# Reading a nanobody interface on a NIPSNAP domain

The target was a NIPSNAP domain-containing protein, and the sequence used may represent just one domain of it. The binding site spanned a helix, the short loop after it and the beginning of a β-strand, together with a few residues folded in nearby.

Target sequence: MLVEQRTYWLKPGSVSTFLSLYEAEGLAIQAGALGRLLGYYFSETGDLNRVIQLWGFDSFEDRTRRKAILSGNPQWKSFVGRAGSMIERQSTELLTPAPFSPVS

Starting nanobody (VHH) sequence: EVQLLESGGGEVQPGGSLRLSCAASGFTLSSNVISWYRQAPGKQREWVSTILKSGSALYAESVKGRFTISRDNAKNTLYLQMSSLRAEDTAVYYCAKSRGNGILIFPDDMDYWGQGTLVTVKP

Computed backbone of the complex, before any changes:
Amino acid sequence: MLVEQRTYWLKPGSVSTFLSLYEAEGLAIQAGALGRLLGYYFSETGDLNRVIQLWGFDSFEDRTRRKAILSGNPQWKSFVGRAGSMIERQSTELLTPAPFSPVS
Amino acid sequence: EVQLLESGGGEVQPGGSLRLSCAASGFTLSSNVISWYRQAPGKQREWVSTILKSGSALYAESVKGRFTISRDNAKNTLYLQMSSLRAEDTAVYYCAKSRGNGILIFPDDMDYWGQGTLVTVKP
């Protein structure tokens, strides 16, 4: 399994608003398309106003296919249009679980 | 041992309502992410709805606004209230428990399945 870590740096003060909007309007769409949400966090210390997500995929090809399903969903595009202004920066990293990881 | 037992299926007219139940034993519903799936004849199992540990609900677009997932922690029972039923909702409905603690939508990530309960929406 591949794990994608997505990090958003949100505008100061918008974390609660973003999380509420995501839970109401984005989570079901994204999870339904990508299939494996392994964890969803917001920062307590360090660089504040971060949201950190862990998504699981069978392969890089599976990730490409699932991402295309998500990006082609009109309700997802609508959610991104409402939520995107709160995101100042984002990054992604692809990770391989260690053999002892609770998720493999 | 983990067991899931669905009930409440039957025949219904279009526009009608049904309430499905899934009695769970061997684990606590409120400590797990639990889902409803359905399988129409000749089709693959399709995700319908998930209830999170928080009690928040997720729905497939095809059922959003018509179906409501809930649970009764005292009875350790999951429910699916279905309304405005259509012919395309005809299927065997299953509840399922995922492995691990993630929000896992794929059938292959489920450790335990119920036997299923048939819902038939008449033409």

Residues are numbered sequentially along each chain, without an antibody numbering scheme. All structures and effects on binding described here were computed by a prediction model, and none was measured in a laboratory.

In the starting design, the nanobody's CDR2 loop faced the helix, where Ser56 hydrogen-bonded to target Glu23 and Leu58 rested on target Leu27 and Ala28. In CDR3, Ile103 and Ile105 made backbone-to-backbone hydrogen bonds with target Leu37 and Gly35, respectively, while Leu104, Phe106 and Asp109 surrounded target Arg36. Each mutant carried substitutions in the nanobody and was built from, and ranked against, the best design so far.

## CDR3 around target Arg36

The substitution p.Phe106Leu was predicted to improve binding. Phenylalanine had touched target Leu34, Gly35, Arg36 and Arg66. Leucine kept all but Leu34, and the nanobody's framework residue Trp47 gained a contact with target Gly32. The smaller hydrophobic side chain may have let the surfaces settle together more comfortably. Leu106 was carried forward.

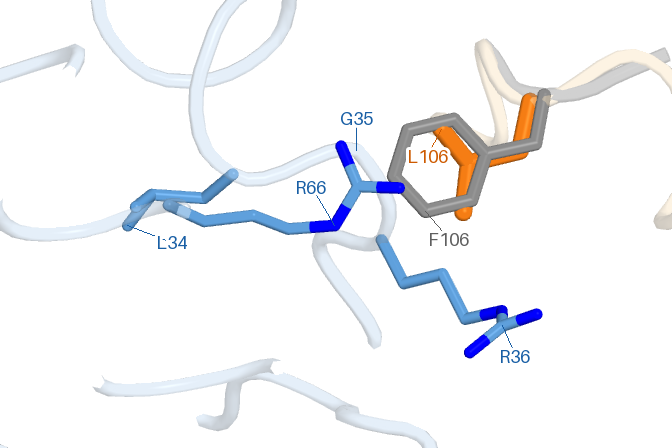
Close-up of p.Phe106Leu with target Leu34, Gly35, Arg36 and Arg66, showing the old side chain in gray, the new one in orange and target residues in blue. In every panel, a dashed line is a polar contact in that particular model; the text follows the consensus of the predictions, so the two can differ.

With p.Leu104Val, predicted binding was much weaker. Leu104 had lain against target Arg36, whose long side chain offers a nonpolar stem beneath its charged tip. The mutant could not be placed confidently on the target, perhaps because valine, one carbon shorter, lacked the necessary reach.

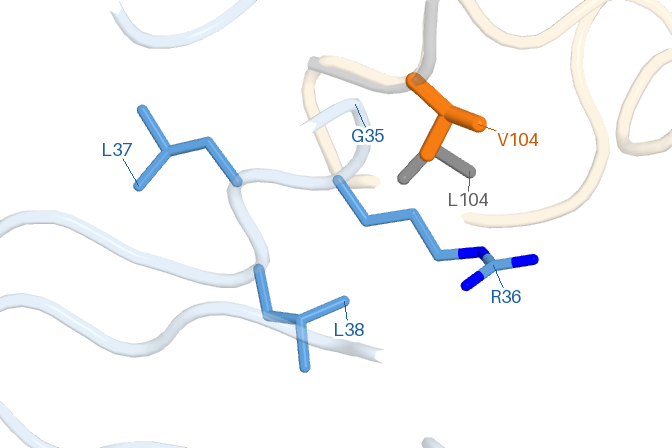
The p.Leu104Val substitution beside target Gly35, Arg36, Leu37 and Leu38.

## CDR2 and the target helix

The p.Leu58Phe mutant was predicted to bind worse. The ring met target Leu27 and Ala28 just as leucine had, but nanobody Trp47 lost target Gly32, and nanobody Ile105 shifted from target Ala31 to Gly32. Extra bulk against the helix probably disturbed the neighboring packing, and Leu58 stayed.

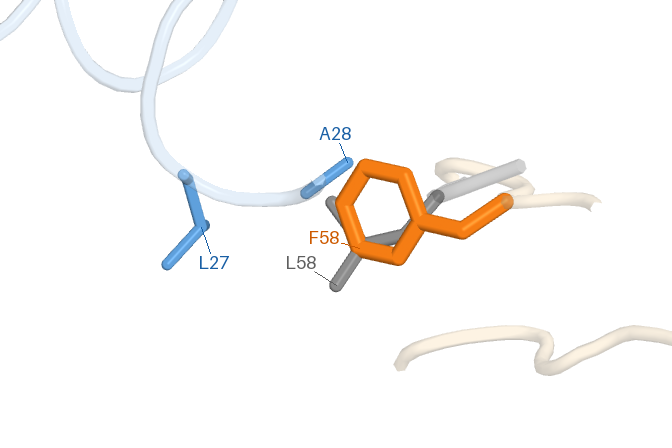
The p.Leu58Phe substitution with target Leu27 and Ala28.

Combining p.Leu52Phe with p.Leu106Phe was predicted to diminish binding greatly. Leu52 had only grazed target Leu27, while Leu106 had contacted target Gly35, Arg36 and Arg66. No reliable complex emerged for the mutant. Phe106 had carried a more moderate penalty in the starting design, suggesting that the ring at position 52 added a cost of its own.

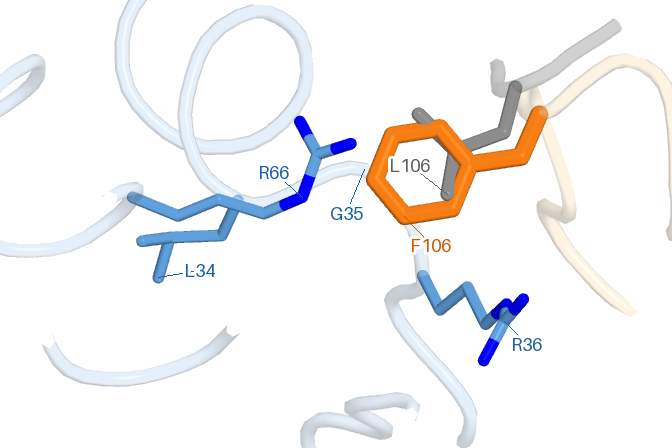
The p.Leu106Phe substitution with target Leu34, Gly35, Arg36 and Arg66.

## CDR3 along the target strand

Together, p.Ile103Phe and p.Leu104Trp were predicted to be severely damaging. Ile103 had nestled against target Leu27 and Leu37, and Leu104 against target Arg36, but the mutant had no dependable binding orientation. Two adjacent aromatic side chains may have crowded a segment that needed to approach closely for backbone hydrogen bonding, although their effects could not be separated.

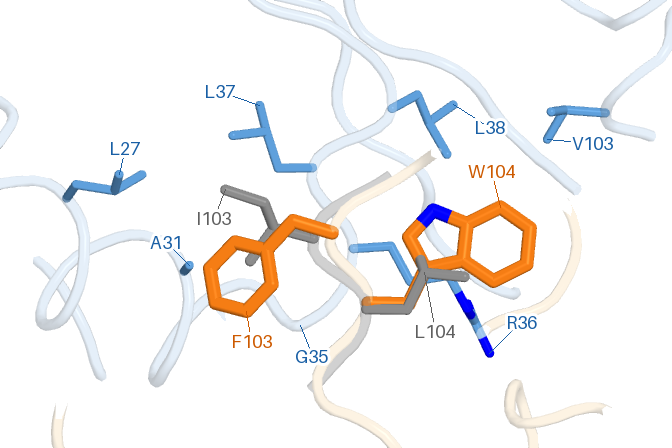
The p.Ile103Phe and p.Leu104Trp substitutions with target Leu27, Ala31, Gly35, Arg36, Leu37, Leu38 and Val103.

The pair p.Leu52Asn and p.Gly102Trp was predicted to impair binding. Gly102 had only brushed target Leu37 and Leu38, whereas tryptophan lay against target Leu38, Pro102 and Val103 and hydrogen-bonded to the Leu38 backbone. Meanwhile, Asn52 made no consistent contact, and nanobody Ile103 lost target Leu27. Either substitution could have been responsible, and the new contacts did not make a better design.

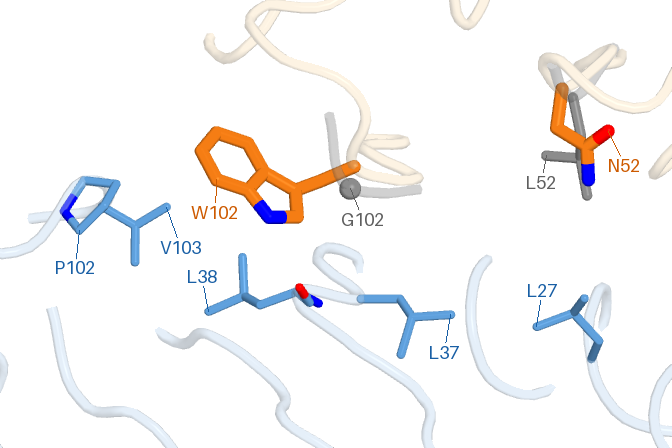
The p.Gly102Trp and p.Leu52Asn substitutions with target Leu27, Leu37, Leu38, Pro102 and Val103.

Predicted binding was far weaker when p.Leu58Phe was joined by p.Leu104Phe. Phe58 retained the helix contacts, Phe104 reached target Leu38 as well as Arg36, and nanobody Trp47 again lost target Gly32. Because p.Leu58Phe alone had cost less, Phe104 probably deepened the loss. Position 104 thus appeared to prefer leucine over both shorter and bulkier side chains.

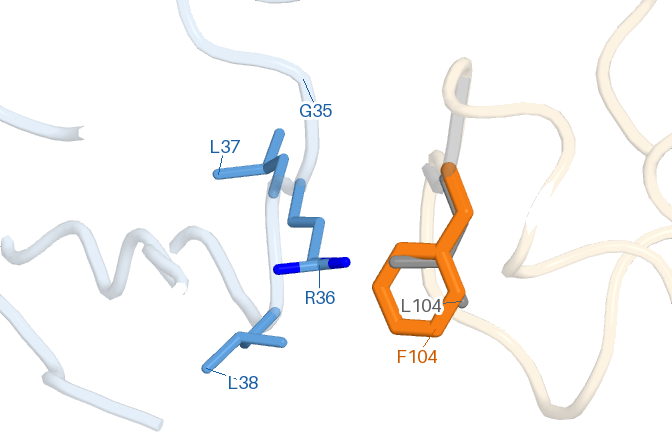
The p.Leu104Phe substitution beside target Gly35, Arg36, Leu37 and Leu38.

On its own, p.Gly102Ile was predicted to impair binding severely. Glycine's faint contact with target Leu37 and Leu38 gave way to a complex too uncertain to interpret. Isoleucine branches at its β-carbon, right beside the backbone, and may have hindered a loop shape that glycine allowed.

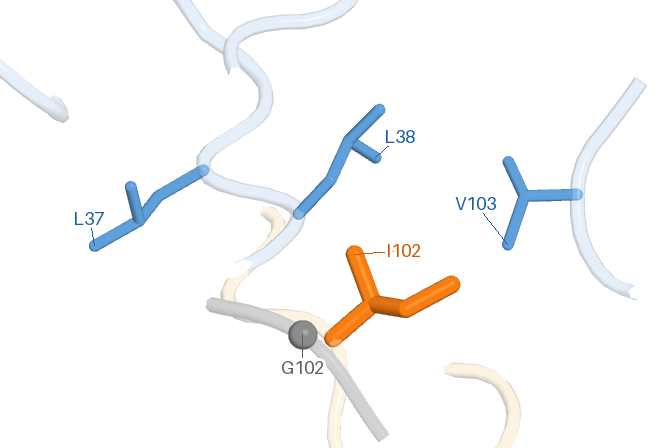
The p.Gly102Ile substitution with target Leu37, Leu38 and Val103.

The p.Ile103Tyr mutant was predicted to bind much worse. Isoleucine had combined hydrophobic packing against target Leu27 and Leu37 with a backbone hydrogen bond to the latter, and tyrosine yielded no trustworthy placement. A large ring with a polar hydroxyl probably suited this nonpolar spot poorly. The best design so far still carried only p.Phe106Leu.

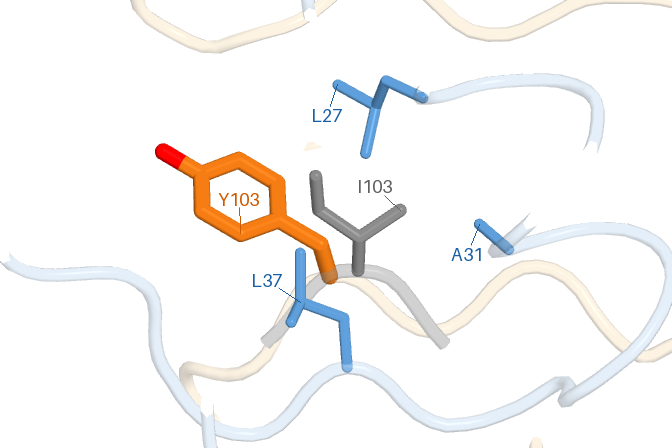
The p.Ile103Tyr substitution with target Leu27, Ala31 and Leu37.

## The surface around target Leu38

Introducing p.Gly102Phe with p.Asp108Ser was predicted to boost binding greatly. Phe102 covered target Leu38 and Val103, a hydrophobic surface that glycine had left largely unused, and nanobody Ile105 picked up target Gly32. Asp108 had made no steady contact, and Ser108 only skimmed target Arg36. The contacts pointed toward position 102, but this mutant did not isolate it. Both substitutions were kept.

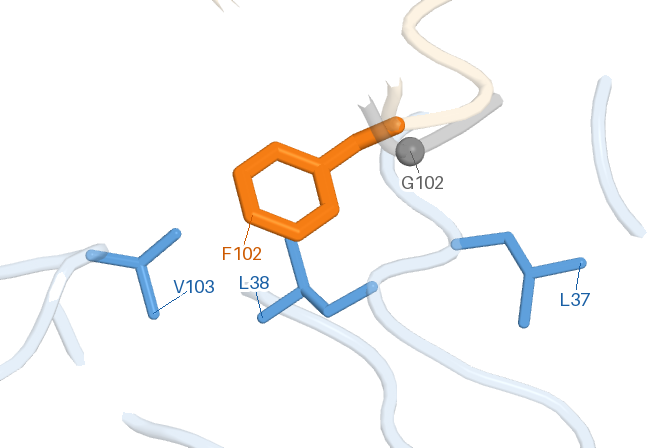
The p.Gly102Phe substitution with target Leu37, Leu38 and Val103.

With p.Tyr59Leu and p.Phe102Leu, predicted binding was stronger again. Position 59 remained in marginal contact with target Ala28, while Leu102 held target Leu38 but gave up Val103, so the contacts did not explain the gain. Leucine branches farther from the backbone than isoleucine, which may be why the two fared so differently at position 102. This mutant became the best design so far.

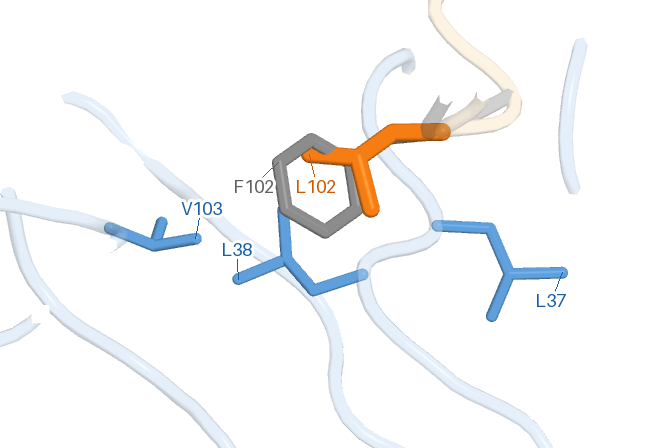
The p.Phe102Leu substitution with target Leu37, Leu38 and Val103.

## Backbone, charge and packing from target Arg36 to Leu38

The combination of p.Ile103Gly and p.Asp109Ser was predicted to be highly damaging. Ile103 had packed against and hydrogen-bonded to target Leu37, and Asp109 had formed a salt bridge with target Arg36. The mutant found no convincing position on the target. Glycine removed a hydrophobic side chain and serine removed a negative charge, and either loss might have sufficed.

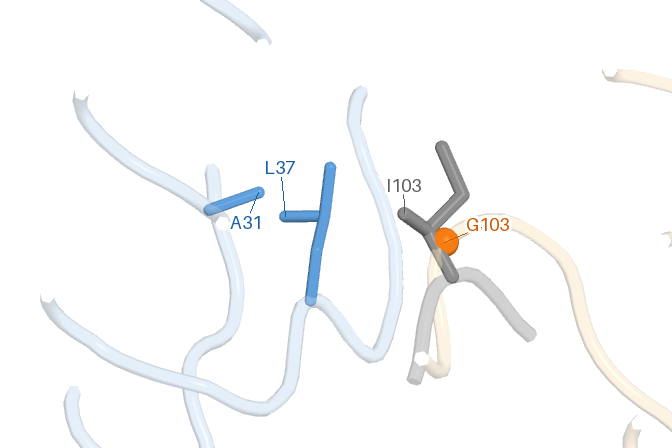
The p.Ile103Gly substitution, with the mutant overlaid on the earlier design's pose, beside target Ala31 and Leu37.

A mutant bearing p.Leu102Ile and p.Asp109Glu was predicted to bind far worse. Its placement was too uncertain to show what became of the contact with target Leu38 or the salt bridge to target Arg36. Both substitutions were chemically conservative, but isoleucine again put a β-branch at position 102, and the longer glutamate may have mispositioned the charge. Neither could be singled out.

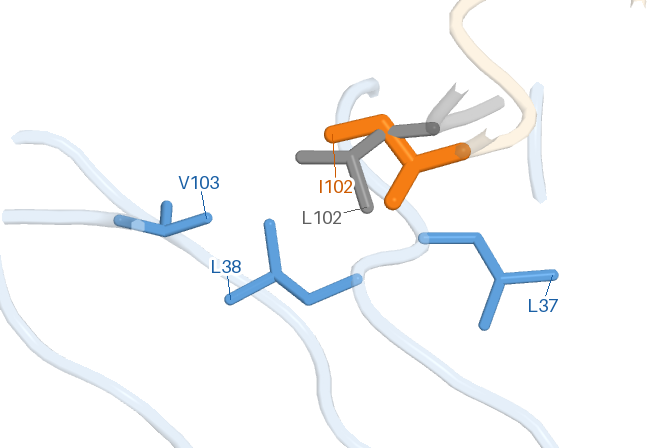
The p.Leu102Ile substitution with target Leu37, Leu38 and Val103.

The reversions p.Leu59Tyr and p.Leu102Gly were predicted to diminish binding sharply. Tyr59 grazed target Ala28 as leucine had, and Gly102 made only glancing contact with target Leu37 and Leu38. Nanobody Ile103 regained target Leu27, but Ile105 lost target Gly32, and nanobody Arg99 came near the similarly charged target Arg36. Ser108 was still present, which suggested that the earlier large gain had depended on filling position 102.

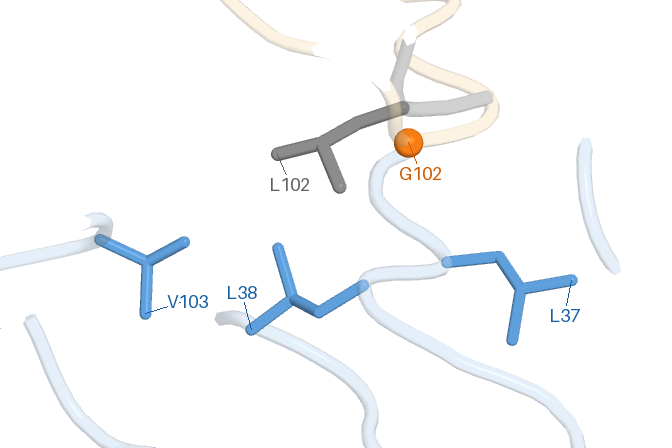
The p.Leu102Gly substitution with target Leu37, Leu38 and Val103.

After p.Asp109Tyr alone, predicted binding was much weaker. Aspartate had paired with target Arg36, whereas the tyrosine mutant gave no reliable complex. Lost charge and added bulk were both plausible causes. Taken with the serine and glutamate double mutants, this was consistent with a preference for a short acidic side chain.

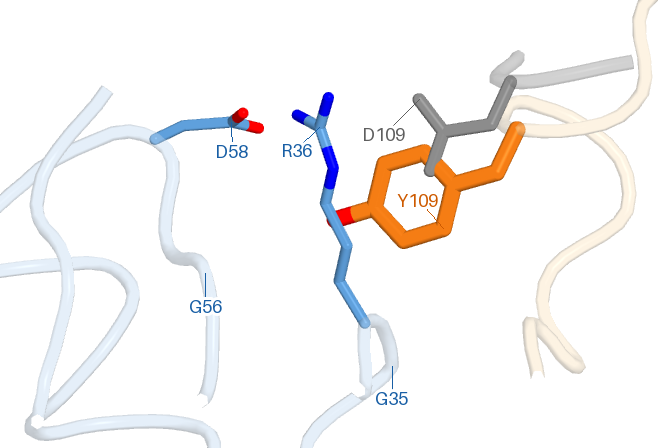
The p.Asp109Tyr substitution with target Gly35, Arg36, Gly56 and Asp58.

The substitution p.Ile103Pro was predicted to impair binding greatly. Isoleucine had engaged target Leu37 through packing and a backbone hydrogen bond, and the mutant could not be positioned with confidence. Proline lacks a backbone amide hydrogen and constrains the chain, so it probably disrupted pairing with the target strand.

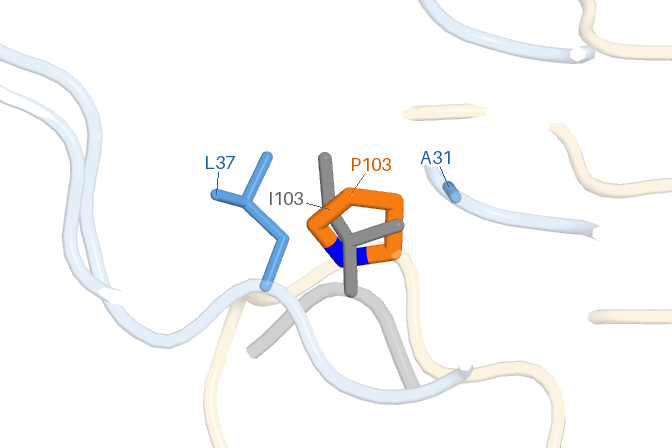
The p.Ile103Pro substitution, with the mutant overlaid on the earlier design's pose, beside target Ala31 and Leu37.

## The whole interface

The best design overall differed from the start by p.Tyr59Leu, p.Gly102Leu, p.Phe106Leu and p.Asp108Ser, and was predicted to bind far better. Its confidently modeled interface also involved the nanobody framework, with Trp47 against target Gly32 and Glu61 hydrogen-bonding to target Asn73 and touching Gln75.

Final nanobody sequence: EVQLLESGGGEVQPGGSLRLSCAASGFTLSSNVISWYRQAPGKQREWVSTILKSGSALLAESVKGRFTISRDNAKNTLYLQMSSLRAEDTAVYYCAKSRGNLILILPSDMDYWGQGTLVTVKP

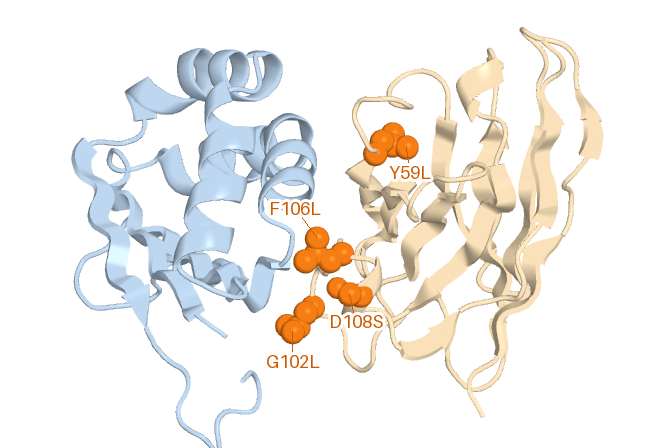
The whole final complex, with the target in pale blue, the nanobody in pale orange and side chains that differ from the start as orange spheres.

The predictions favored a binder whose CDR3 backbone paired with target Leu37 and Gly35 through Ile103 and Ile105, and which flanked target Arg36 with Leu104, Leu106 and the short, acidic Asp109. Over target Leu38, the leading designs placed leucine or phenylalanine at position 102. Against the helix, they kept aliphatic Leu58 and the hydrogen-bonding Ser56. The separate contributions of nanobody Leu59 and Ser108 remained unresolved.

The predictions disfavored isoleucine at binder position 102, tyrosine or proline at 103, valine at 104, phenylalanine at 58 or 106, and tyrosine at 109. Double mutants also cast doubt on aromatic rings at 104. Overall, modeled binding was strongest with medium-sized hydrophobic side chains arranged around an intact backbone pairing and salt bridge.